# Residue replacements in a minibinder against a Hyphomicrobiales translation initiation inhibitor

The target is a translation initiation inhibitor from Hyphomicrobiales, or possibly one domain of it.

Target sequence: MEEQVNNSIRDHATSTGKVVVPAVLKDDVEQFHYAPARRAGDFVFLSGIVASNSQSTAMDAERFRCELRRVFTLMEQLLNACEARVDDVVELQMFHVLGSDRLALDKAGQLAVIAAVRDEFFPAPYPACVELAVAELNSADGLVEIKATAFAPLLPRGQM

Starting binder sequence: MSEIRNVNDFFSFINTVLEGELYIEVAAELRPLVVKALEKGEPEEFEELEEEVAEYLEEEGVDEEAFDEIMDKLIELIRYYRRR

Predicted structure:
Amino acid sequence: MEEQVNNSIRDHATSTGKVVVPAVLKDDVEQFHYAPARRAGDFVFLSGIVASNSQSTAMDAERFRCELRRVFTLMEQLLNACEARVDDVVELQMFHVLGSDRLALDKAGQLAVIAAVRDEFFPAPYPACVELAVAELNSADGLVEIKATAFAPLLPRGQM
Amino acid sequence: MSEIRNVNDFFSFINTVLEGELYIEVAAELRPLVVKALEKGEPEEFEELEEEVAEYLEEEGVDEEAFDEIMDKLIELIRYYRRR
């Protein structure tokens, strides 16, 4: 008999769909009262996911690529838990803290790395996108916060 | 029945056989390898991709059933790109 320790993502039914909460965000949800991802009908709304450096030393480009890949992979996992895929993302919003001393890249380098990793997940024909430079994020360690919205109609029931 | 026609189909499938932090870790490591190999598109790059993915999954201790399913879908993805 296998011990059941797999509770990585939980679903909470709502009148129009569901909220999904990965275990890694459970405490944040309880403290800050937000939905990591929420399906409402055909749409899935993700809360912003932050790429961060909590260490005292500046993050180099390679560590930043790894952190960004983790962010977009968490995004994919949340989408999949909501019965959507990365290909269903129709809009990205990106909020950049440029020139942070937490990152060993200049502003152009930071933006170039972010764009390159994003291209690994979002090839043509690209989601709609807005990008803003902001003075700071609510997360003090944050370098960029990325929010996605998907359009993902549920599959027909057995093709009746 | 899901077809594997692009990188996101492949990783969406992996997410059905791996969960939680394991999926996040595996997907973050494998995606750049898959994307790079598909962009180059040479037969040698595809052989190297299969070897690299298999080695990584073994290092992570992915169970035999998940390993076999992931490798089968990777081969399907590669075949799709070869026909292009």
């Amino acid at each position: 008999m296998e011990e059941q320790v797999n509770n990585s993502i939980r679903d909470h039914a709502t009148s129009t769909g569901k909220v999904v909460v990965p275990a890694v965000l459970k405490d944040d949800v309880e403290q800050f009262h937000y939905a990591p991802a929420r399906r409402a009908g055909d749409f899935v709304f993700l809360s912003g996911i932050v790429a961060s450096n909590s260490q005292s030393t500046a993050m180099d480009a390679e560590r930043f690529r790894c952190e960004l890949r983790r962010v977009f992979t968490l995004m994919e996992q949340l989408l999949n838990a909501c019965e959507a895929r990365v290909d269903d993302v129709v809009e990205l919003q990106m909020f950049h803290v440029l020139g942070s001393d937490r990152l060993a890249l200049d502003k152009a380098g930071q933006l170039a790395v972010i764009a390159a990793v994003r291209d690994e997940f979002f090839p043509a024909p690209y989601p709609a996108c807005v990008e803003l430079a902001v003075a700071e994020l609510n997360s003090a360690d944050g370098l960029v916060e990325i929010k996605a919205t998907a359009f993902a109609p549920l599959l027909p029931r057995g093709q009746m | 029945m899901s077809e594997i026609r692009n990188v996101n189909d492949f990783f969406s499938f992996i997410n059905t056989v791996l969960e939680g932090e394991l999926y996040i870790e595996v997907a973050a490591e494998l995606r750049p390898l898959v994307v790079k190999a598909l962009e180059k598109g040479e037969p040698e790059e595809f052989e190297e991709l299969e070897e690299e993915v298999a080695e990584y999954l073994e290092e992570e201790g992915v169970d035999e059933e998940a390993f076999d399913e992931i490798m089968d879908k990777l081969i399907e993805l590669i075949r799709y790109y070869r026909r292009r």

All structures and changes in binding described here are predicted, and none is measured.

## Y23R

If Y23R is introduced into the binder, binding is predicted to stay about the same. Y23, in the binder's second helix, rests against the target's T73, E76 and Q77 and forms a hydrogen bond with E76. Arginine gives up these contacts and reaches the target's Q4, while the binder's I24 loses touch with Q77. Although it could in principle pair with E76, no such salt bridge appears. The tyrosine's contacts seem dispensable, but the replacement offers no advantage and is not kept.

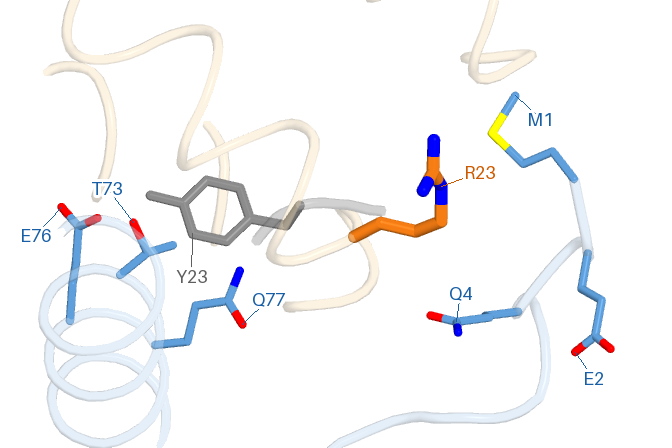
Y23R beside the target's Q4, T73, E76 and Q77, with the old side chain in gray, the new one in orange and target residues in blue. Each close-up shows one of several predicted models, with close polar atoms joined by dashes; some don't hold up in repeat predictions, and the text doesn't count them.

## E19D

The E19D design's predicted affinity is essentially maintained. E19 lies in the loop between the binder's first two helices and only grazes the target's S8. Aspartate keeps the charge on a shorter side chain and makes no lasting contact, so there is probably little to lose. The starting binder remains the parent sequence.

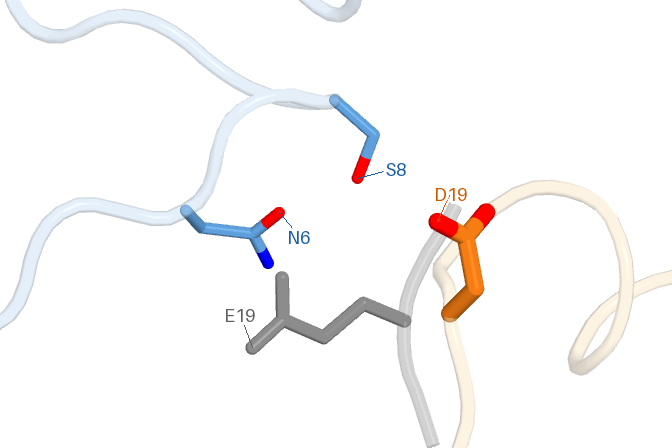
E19D with the target's N6 and S8.

## N6Y/I24F/A28S/R31S

For N6Y/I24F/A28S/R31S, the prediction flags a loss of affinity. In the parent sequence, N6 of the first helix forms a hydrogen bond with the target's D87. Along the second helix, I24 lies against the target's T73 and Q77, and A28 against R69. The binder's R31 forms a salt bridge with E76, bonds to the backbone of E120 and leans on E120 and F121.

The new design cannot be placed reliably on the target. Serine lacks arginine's reach and charge, and phenylalanine may crowd the site of I24, but these effects cannot be separated. The replacements are dropped.

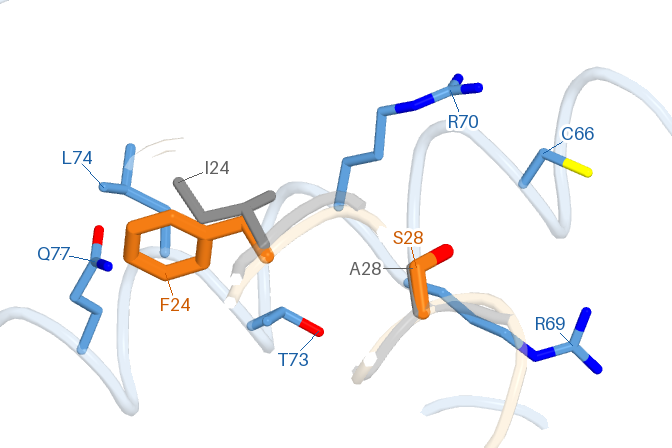
I24F and A28S, laid onto the earlier design's pose, near the target's R69, T73, L74 and Q77.

## I24L

Next to the parent sequence, the I24L design is predicted to bind worse. The binder's isoleucine fits against T73 and Q77 on a target helix, whereas with leucine the position of the binder becomes uncertain. The two residues are alike in size and hydrophobicity but branch at different carbons, which suggests that this site is sensitive to shape. I24 stays.

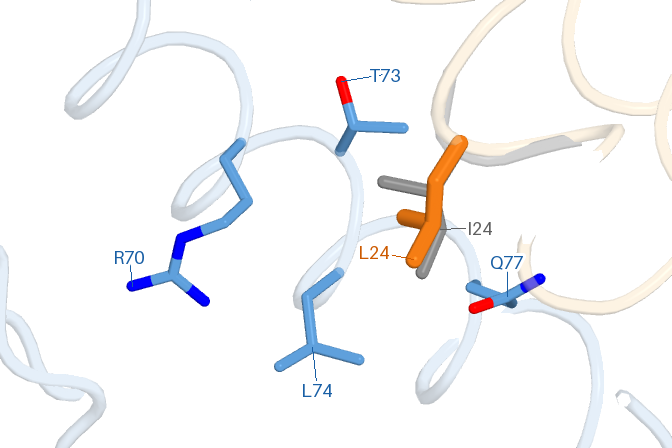
I24L among the target's R70, T73, L74 and Q77.

## D9N

D9N yields a binder expected to grip the target less firmly than the parent sequence does. D9, in the first helix, forms a salt bridge with the target's R85 while lying close to the like-charged D87. Asparagine retains the shape and removes the charge, and no dependable binding arrangement emerges. The attraction to R85 apparently matters more than any repulsion from D87, and D9 is retained.

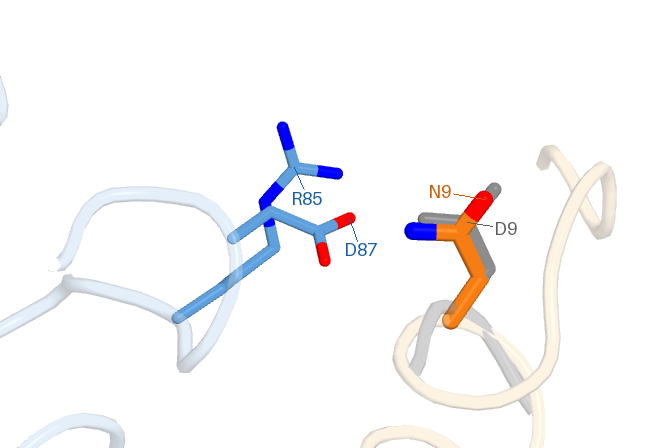
D9N with the target's R85 and D87.

## F11K/E19L/E21R/I24M

In the model, F11K/E19L/E21R/I24M moves binding downward. Of the binder residues replaced, only I24 has substantial contacts, with the target's T73 and Q77. F11 brushes E76, E19 brushes S8, and E21 has no persistent partner. The new contacts are unknown because the complex is not modelled with confidence. An unbranched methionine at position 24 may repeat the difficulty seen with leucine, although the other replacements could contribute. None is carried forward.

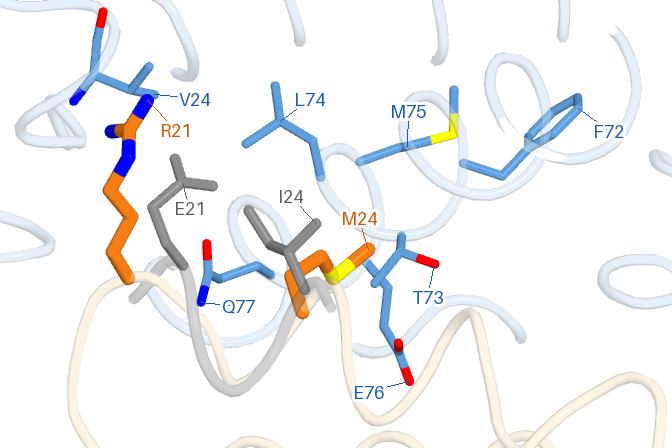
I24M and E21R, laid onto the earlier design's pose, near the target's V24, T73, L74 and Q77.

## F11L

With F11L alone, binding is predicted to weaken. F11, in the binder's first helix, makes only glancing contact with the target's E76, yet the leucine design has no well-defined placement. That contact hardly explains the result. The aromatic ring may support the binder's own helices, and it stays in the parent sequence.

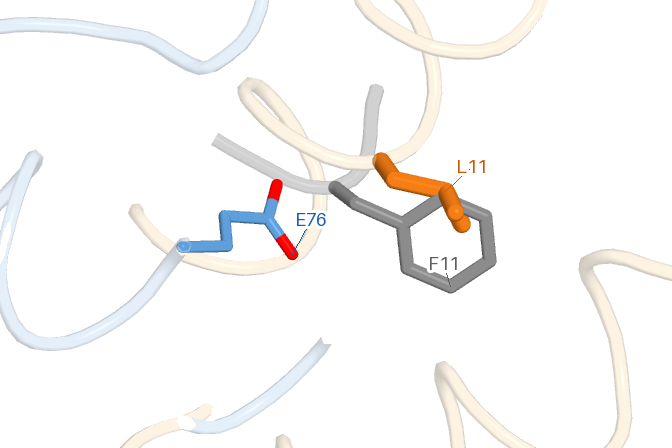
F11L beside the target's E76.

## A28T

The A28T design's predicted affinity increases. Both alanine and threonine at this second-helix position lie against the target's R69, so the gain involves no new partner. Threonine adds a methyl and a hydroxyl group and may fit more fully against the long arginine side chain. This design becomes the parent sequence.

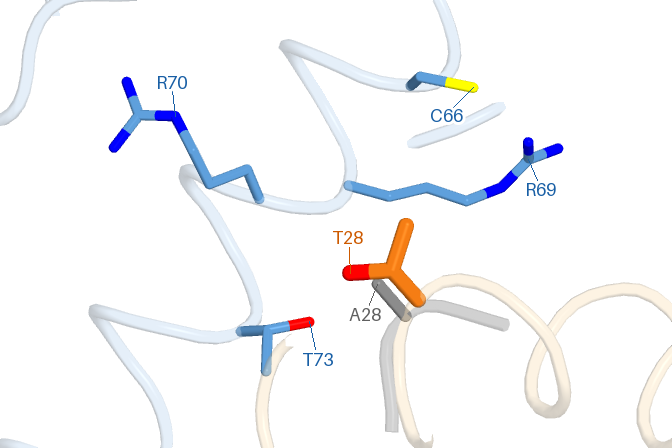
A28T with the target's C66, R69, R70 and T73.

## N6K/Y23F/E48K/E58K

The prediction for N6K/Y23F/E48K/E58K points to a gain in affinity. Lysine at binder position 6 forfeits the hydrogen bond to the target's D87 and finds no regular partner. F23 still lies on T73 and Q77 but no longer engages E76. Positions 48 and 58, in the third helix, have no lasting target contact before or after. Meanwhile, the binder's unchanged I4 settles against the target's E120, F121 and P123.

This added packing may help, as may a more positive binder facing a site that includes several acidic residues. No single replacement can be credited, and all four enter the parent sequence.

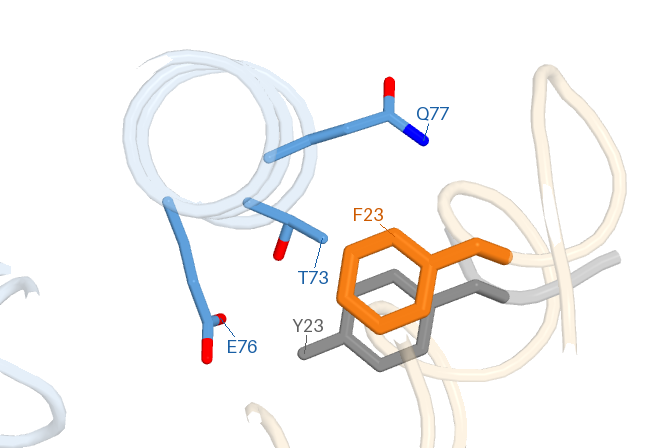
Y23F against the target's T73, E76 and Q77.

## S12E/F23L/A27M/T28V

Compared with the parent sequence, S12E/F23L/A27M/T28V is predicted to bind far worse. Beforehand, the binder's S12 makes a backbone hydrogen bond with the target's E76, F23 covers T73 and Q77, A27 skims T73, and T28 meets R69. Afterward, no trustworthy arrangement is found. Glutamate could bring negative charge too near E76, and methionine may need more room than alanine leaves. These remain possibilities, and the whole set is discarded.

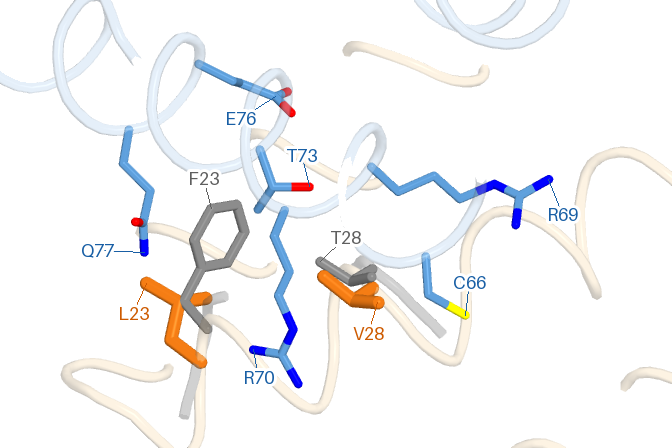
T28V and F23L with the target's R69, T73, E76 and Q77.

## E19T

E19T gives a binder predicted to hold the target about as firmly as the parent sequence does. The loop glutamate now lightly touches the target's N7, S8 and Q77, and threonine retains only the faint contact with Q77. Together with E19D, this suggests that neither length nor charge matters much here. The parent sequence is unchanged.

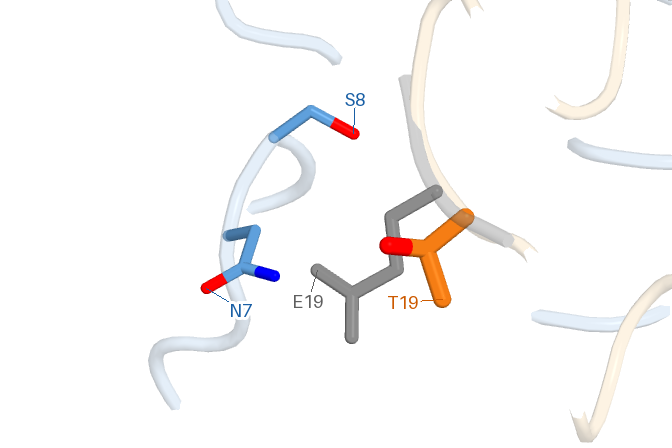
E19T near the target's N7 and S8.

## N15H/E19Q/R31H/P32W

After N15H/E19Q/R31H/P32W, modelled binding falls sharply. The binder's N15 has only marginal contacts with the target's E76, Q77 and N80, and E19 is similarly peripheral. R31, however, links E76 with E120 and F121, and P32 sits against R69. The design has no reliable position on the target. Histidine is shorter than arginine and mostly uncharged, while tryptophan is far bulkier than proline, so either could plausibly disturb this region. None of the replacements is adopted.

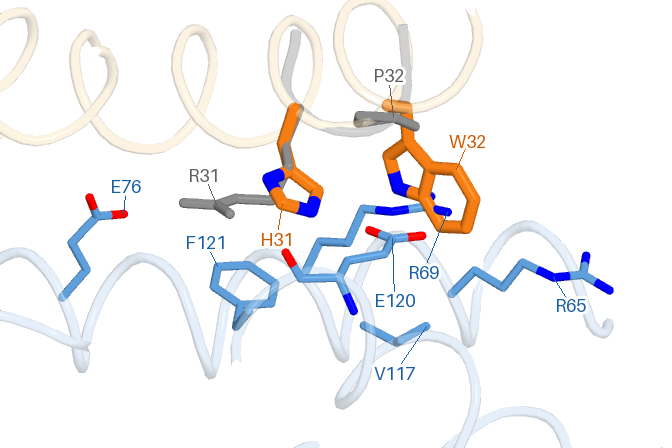
R31H and P32W, laid onto the earlier design's pose, near the target's R69, E76, E120 and F121.

## L18V/F23Y/T28A/E60Q

If L18V/F23Y/T28A/E60Q is introduced, binding is expected to weaken. Binder positions 18, in the loop, and 60, in the third helix, make no sustained target contact in either form. Y23 regains its hydrogen bond to the target's E76 and lies against T73 and E76, losing Q77. A28 touches R69 and also R70. The target's R70 further gains contact with the binder's I24 and a salt bridge with its E25.

Against these additions, the binder's R31 loses its salt bridge to E76, and its N8 no longer rests on V86. The new contacts apparently fail to compensate. Reversing A28T may contribute, but is not isolated here. The parent sequence stands.

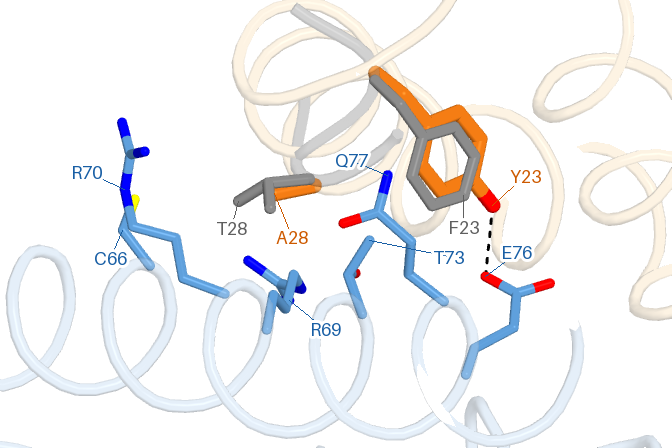
F23Y and T28A with the target's R69, R70, T73, E76 and Q77.

## F23Y

With F23Y alone, predicted affinity is about maintained. The binder's ring stays against the target's T73 and Q77, and the added hydroxyl forms a hydrogen bond with E76. That bond may simply replace bonds to water. The result suggests that the exchange at position 23 does not by itself account for either the preceding loss or the gain with N6K/Y23F/E48K/E58K. F23 is kept.

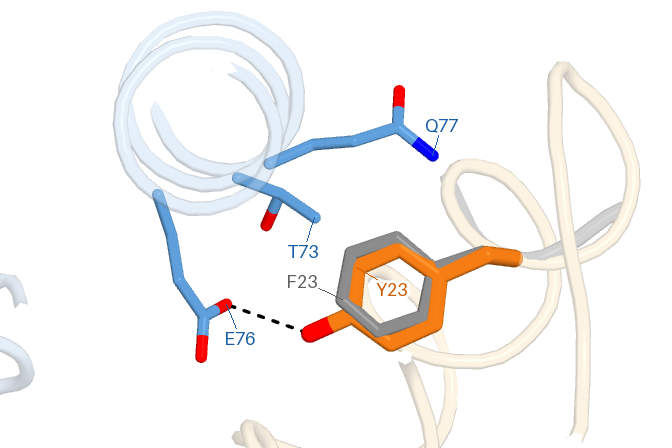
F23Y beside the target's T73, E76 and Q77.

## R5W

R5W is flagged by the model for lower affinity. In the parent sequence, R5 of the first helix lies along the target's P123 and forms a hydrogen bond with the backbone of A124. Tryptophan loses both interactions and rests against D87 instead. A flexible side chain with a hydrogen-bonding tip appears to suit this target loop better than a rigid ring system, so R5 remains.

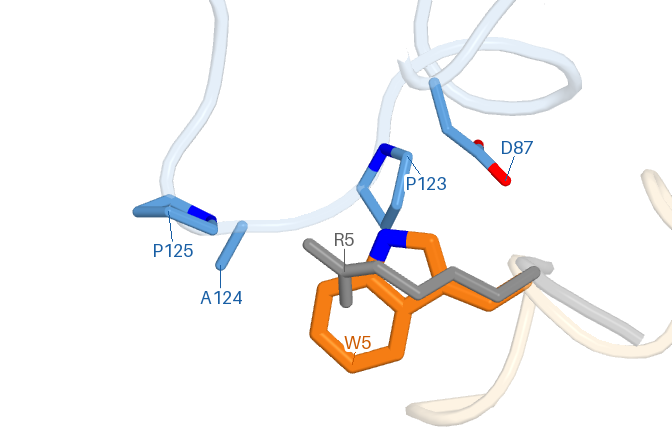
R5W with the target's D87, P123, A124 and P125.

## M1S/F11H/E29W/R31F

Beside the parent sequence, M1S/F11H/E29W/R31F is predicted to bind much more weakly. The binder's M1 has no stable target contact, while F11 and E29 only graze the target's E76 and C66, respectively. Phenylalanine at position 31 can reproduce neither arginine's salt bridge to E76 nor its side-chain bond to the E120 backbone. That is a plausible cause, but F11 has also proved sensitive, and the modelled complex is too uncertain to distinguish them. The set is not retained.

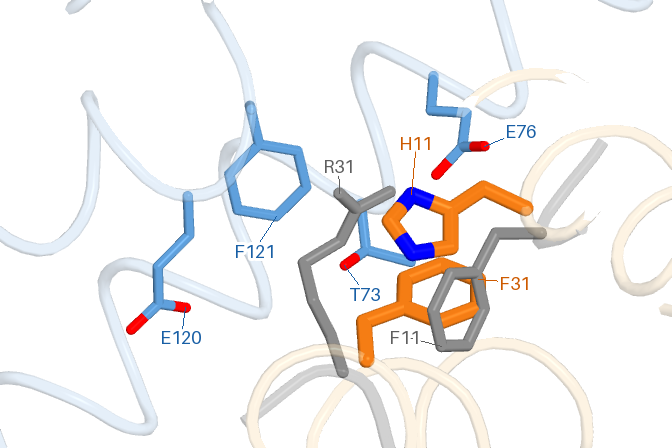
R31F and F11H, laid onto the earlier design's pose, near the target's T73, E76, E120 and F121.

## V7A

V7A yields a binder predicted to grip the target more firmly. Neither valine nor alanine at this first-helix position makes a lasting target contact, so the contacts do not explain the gain. Alanine favors helices more than valine does and may steady the segment carrying the binder's I4, R5, N8 and D9. V7A joins the parent sequence.

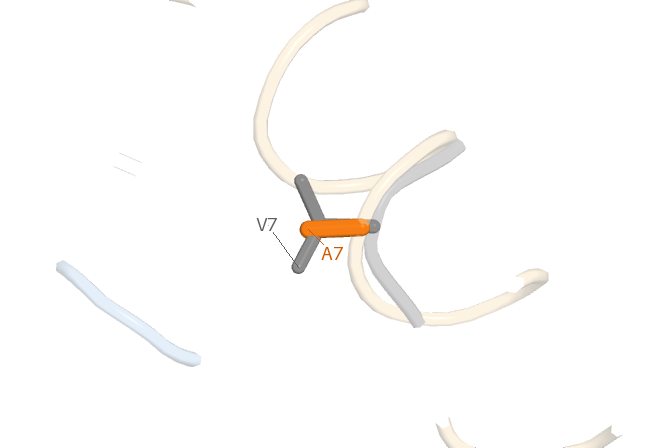
V7A in the binder, with no target residue close enough to be drawn.

## R31S

According to the model, R31S moves binding far downward. Serine is too short and lacks the charge to take over the binder arginine's salt bridge with the target's E76, its bond to the E120 backbone or its packing against E120 and F121. The design cannot be positioned with confidence. This single replacement shows the importance of R31 in the predictions, and fits the losses in every combination that removes it. R31 is retained.

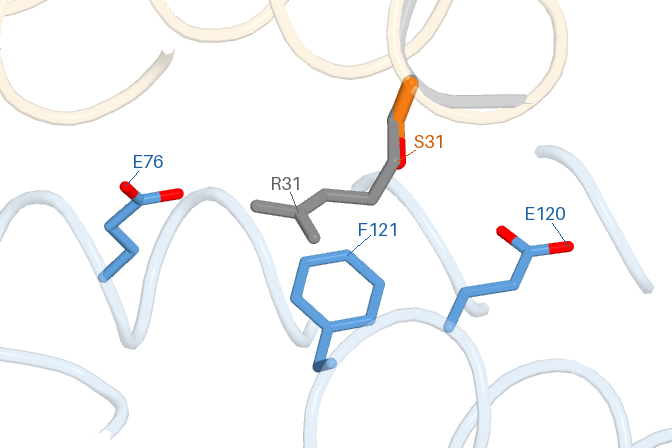
R31S, laid onto the earlier design's pose, with the target's E76, E120 and F121.

## The resulting binder

The best design overall carries N6K/V7A/Y23F/A28T/E48K/E58K. It is predicted to bind far better than the starting binder, through a confidently modelled interface.

Final binder sequence: MSEIRKANDFFSFINTVLEGELFIEVATELRPLVVKALEKGEPEEFEKLEEEVAEYLKEEGVDEEAFDEIMDKLIELIRYYRRR

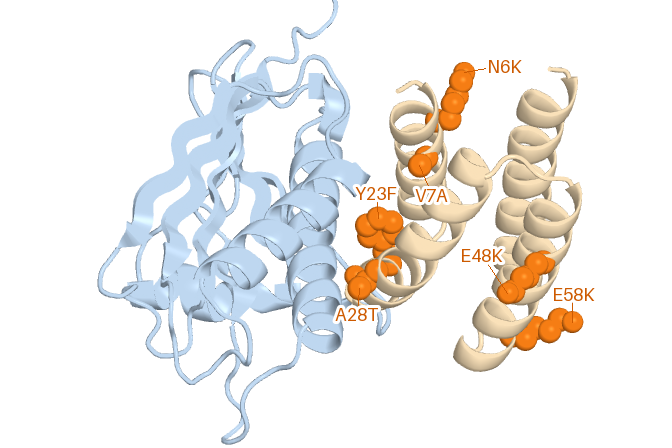
The whole final complex, with the target in pale blue, the binder in pale orange and side chains that differ from the start as orange spheres.

## What this target wants from a binder

The predictions favor a binder whose second helix follows the target surface from R69 to Q77. Arginine at binder position 31 has the clearest role, joining the target's E76 to E120 and F121. Isoleucine is preferred to leucine at position 24, against T73, L74 and Q77. Threonine is preferred to alanine at position 28, where it meets R69 alongside the binder's P32. Phenylalanine and tyrosine serve equally at position 23, and even arginine is tolerated there in the starting binder.

On the first helix, the predictions favor aspartate at position 9, opposite the target's R85, and arginine at position 5, along P123 and A124. The binder's I4 supplies hydrophobic contact with E120, F121 and P123, while its N8 rests on V86 and forms hydrogen bonds with D87 and the F121 backbone, although neither position is tested by replacement. Alanine at 7 and phenylalanine at 11 are favored despite little or no target contact, and position 19 accepts aspartate or threonine.

The predictions argue against removing R31, neutralizing D9, reshaping I24, placing tryptophan at position 5 or reducing F11 to leucine. They also caution against judging a design by added contacts alone, since a new hydrogen bond or salt bridge need not improve predicted binding.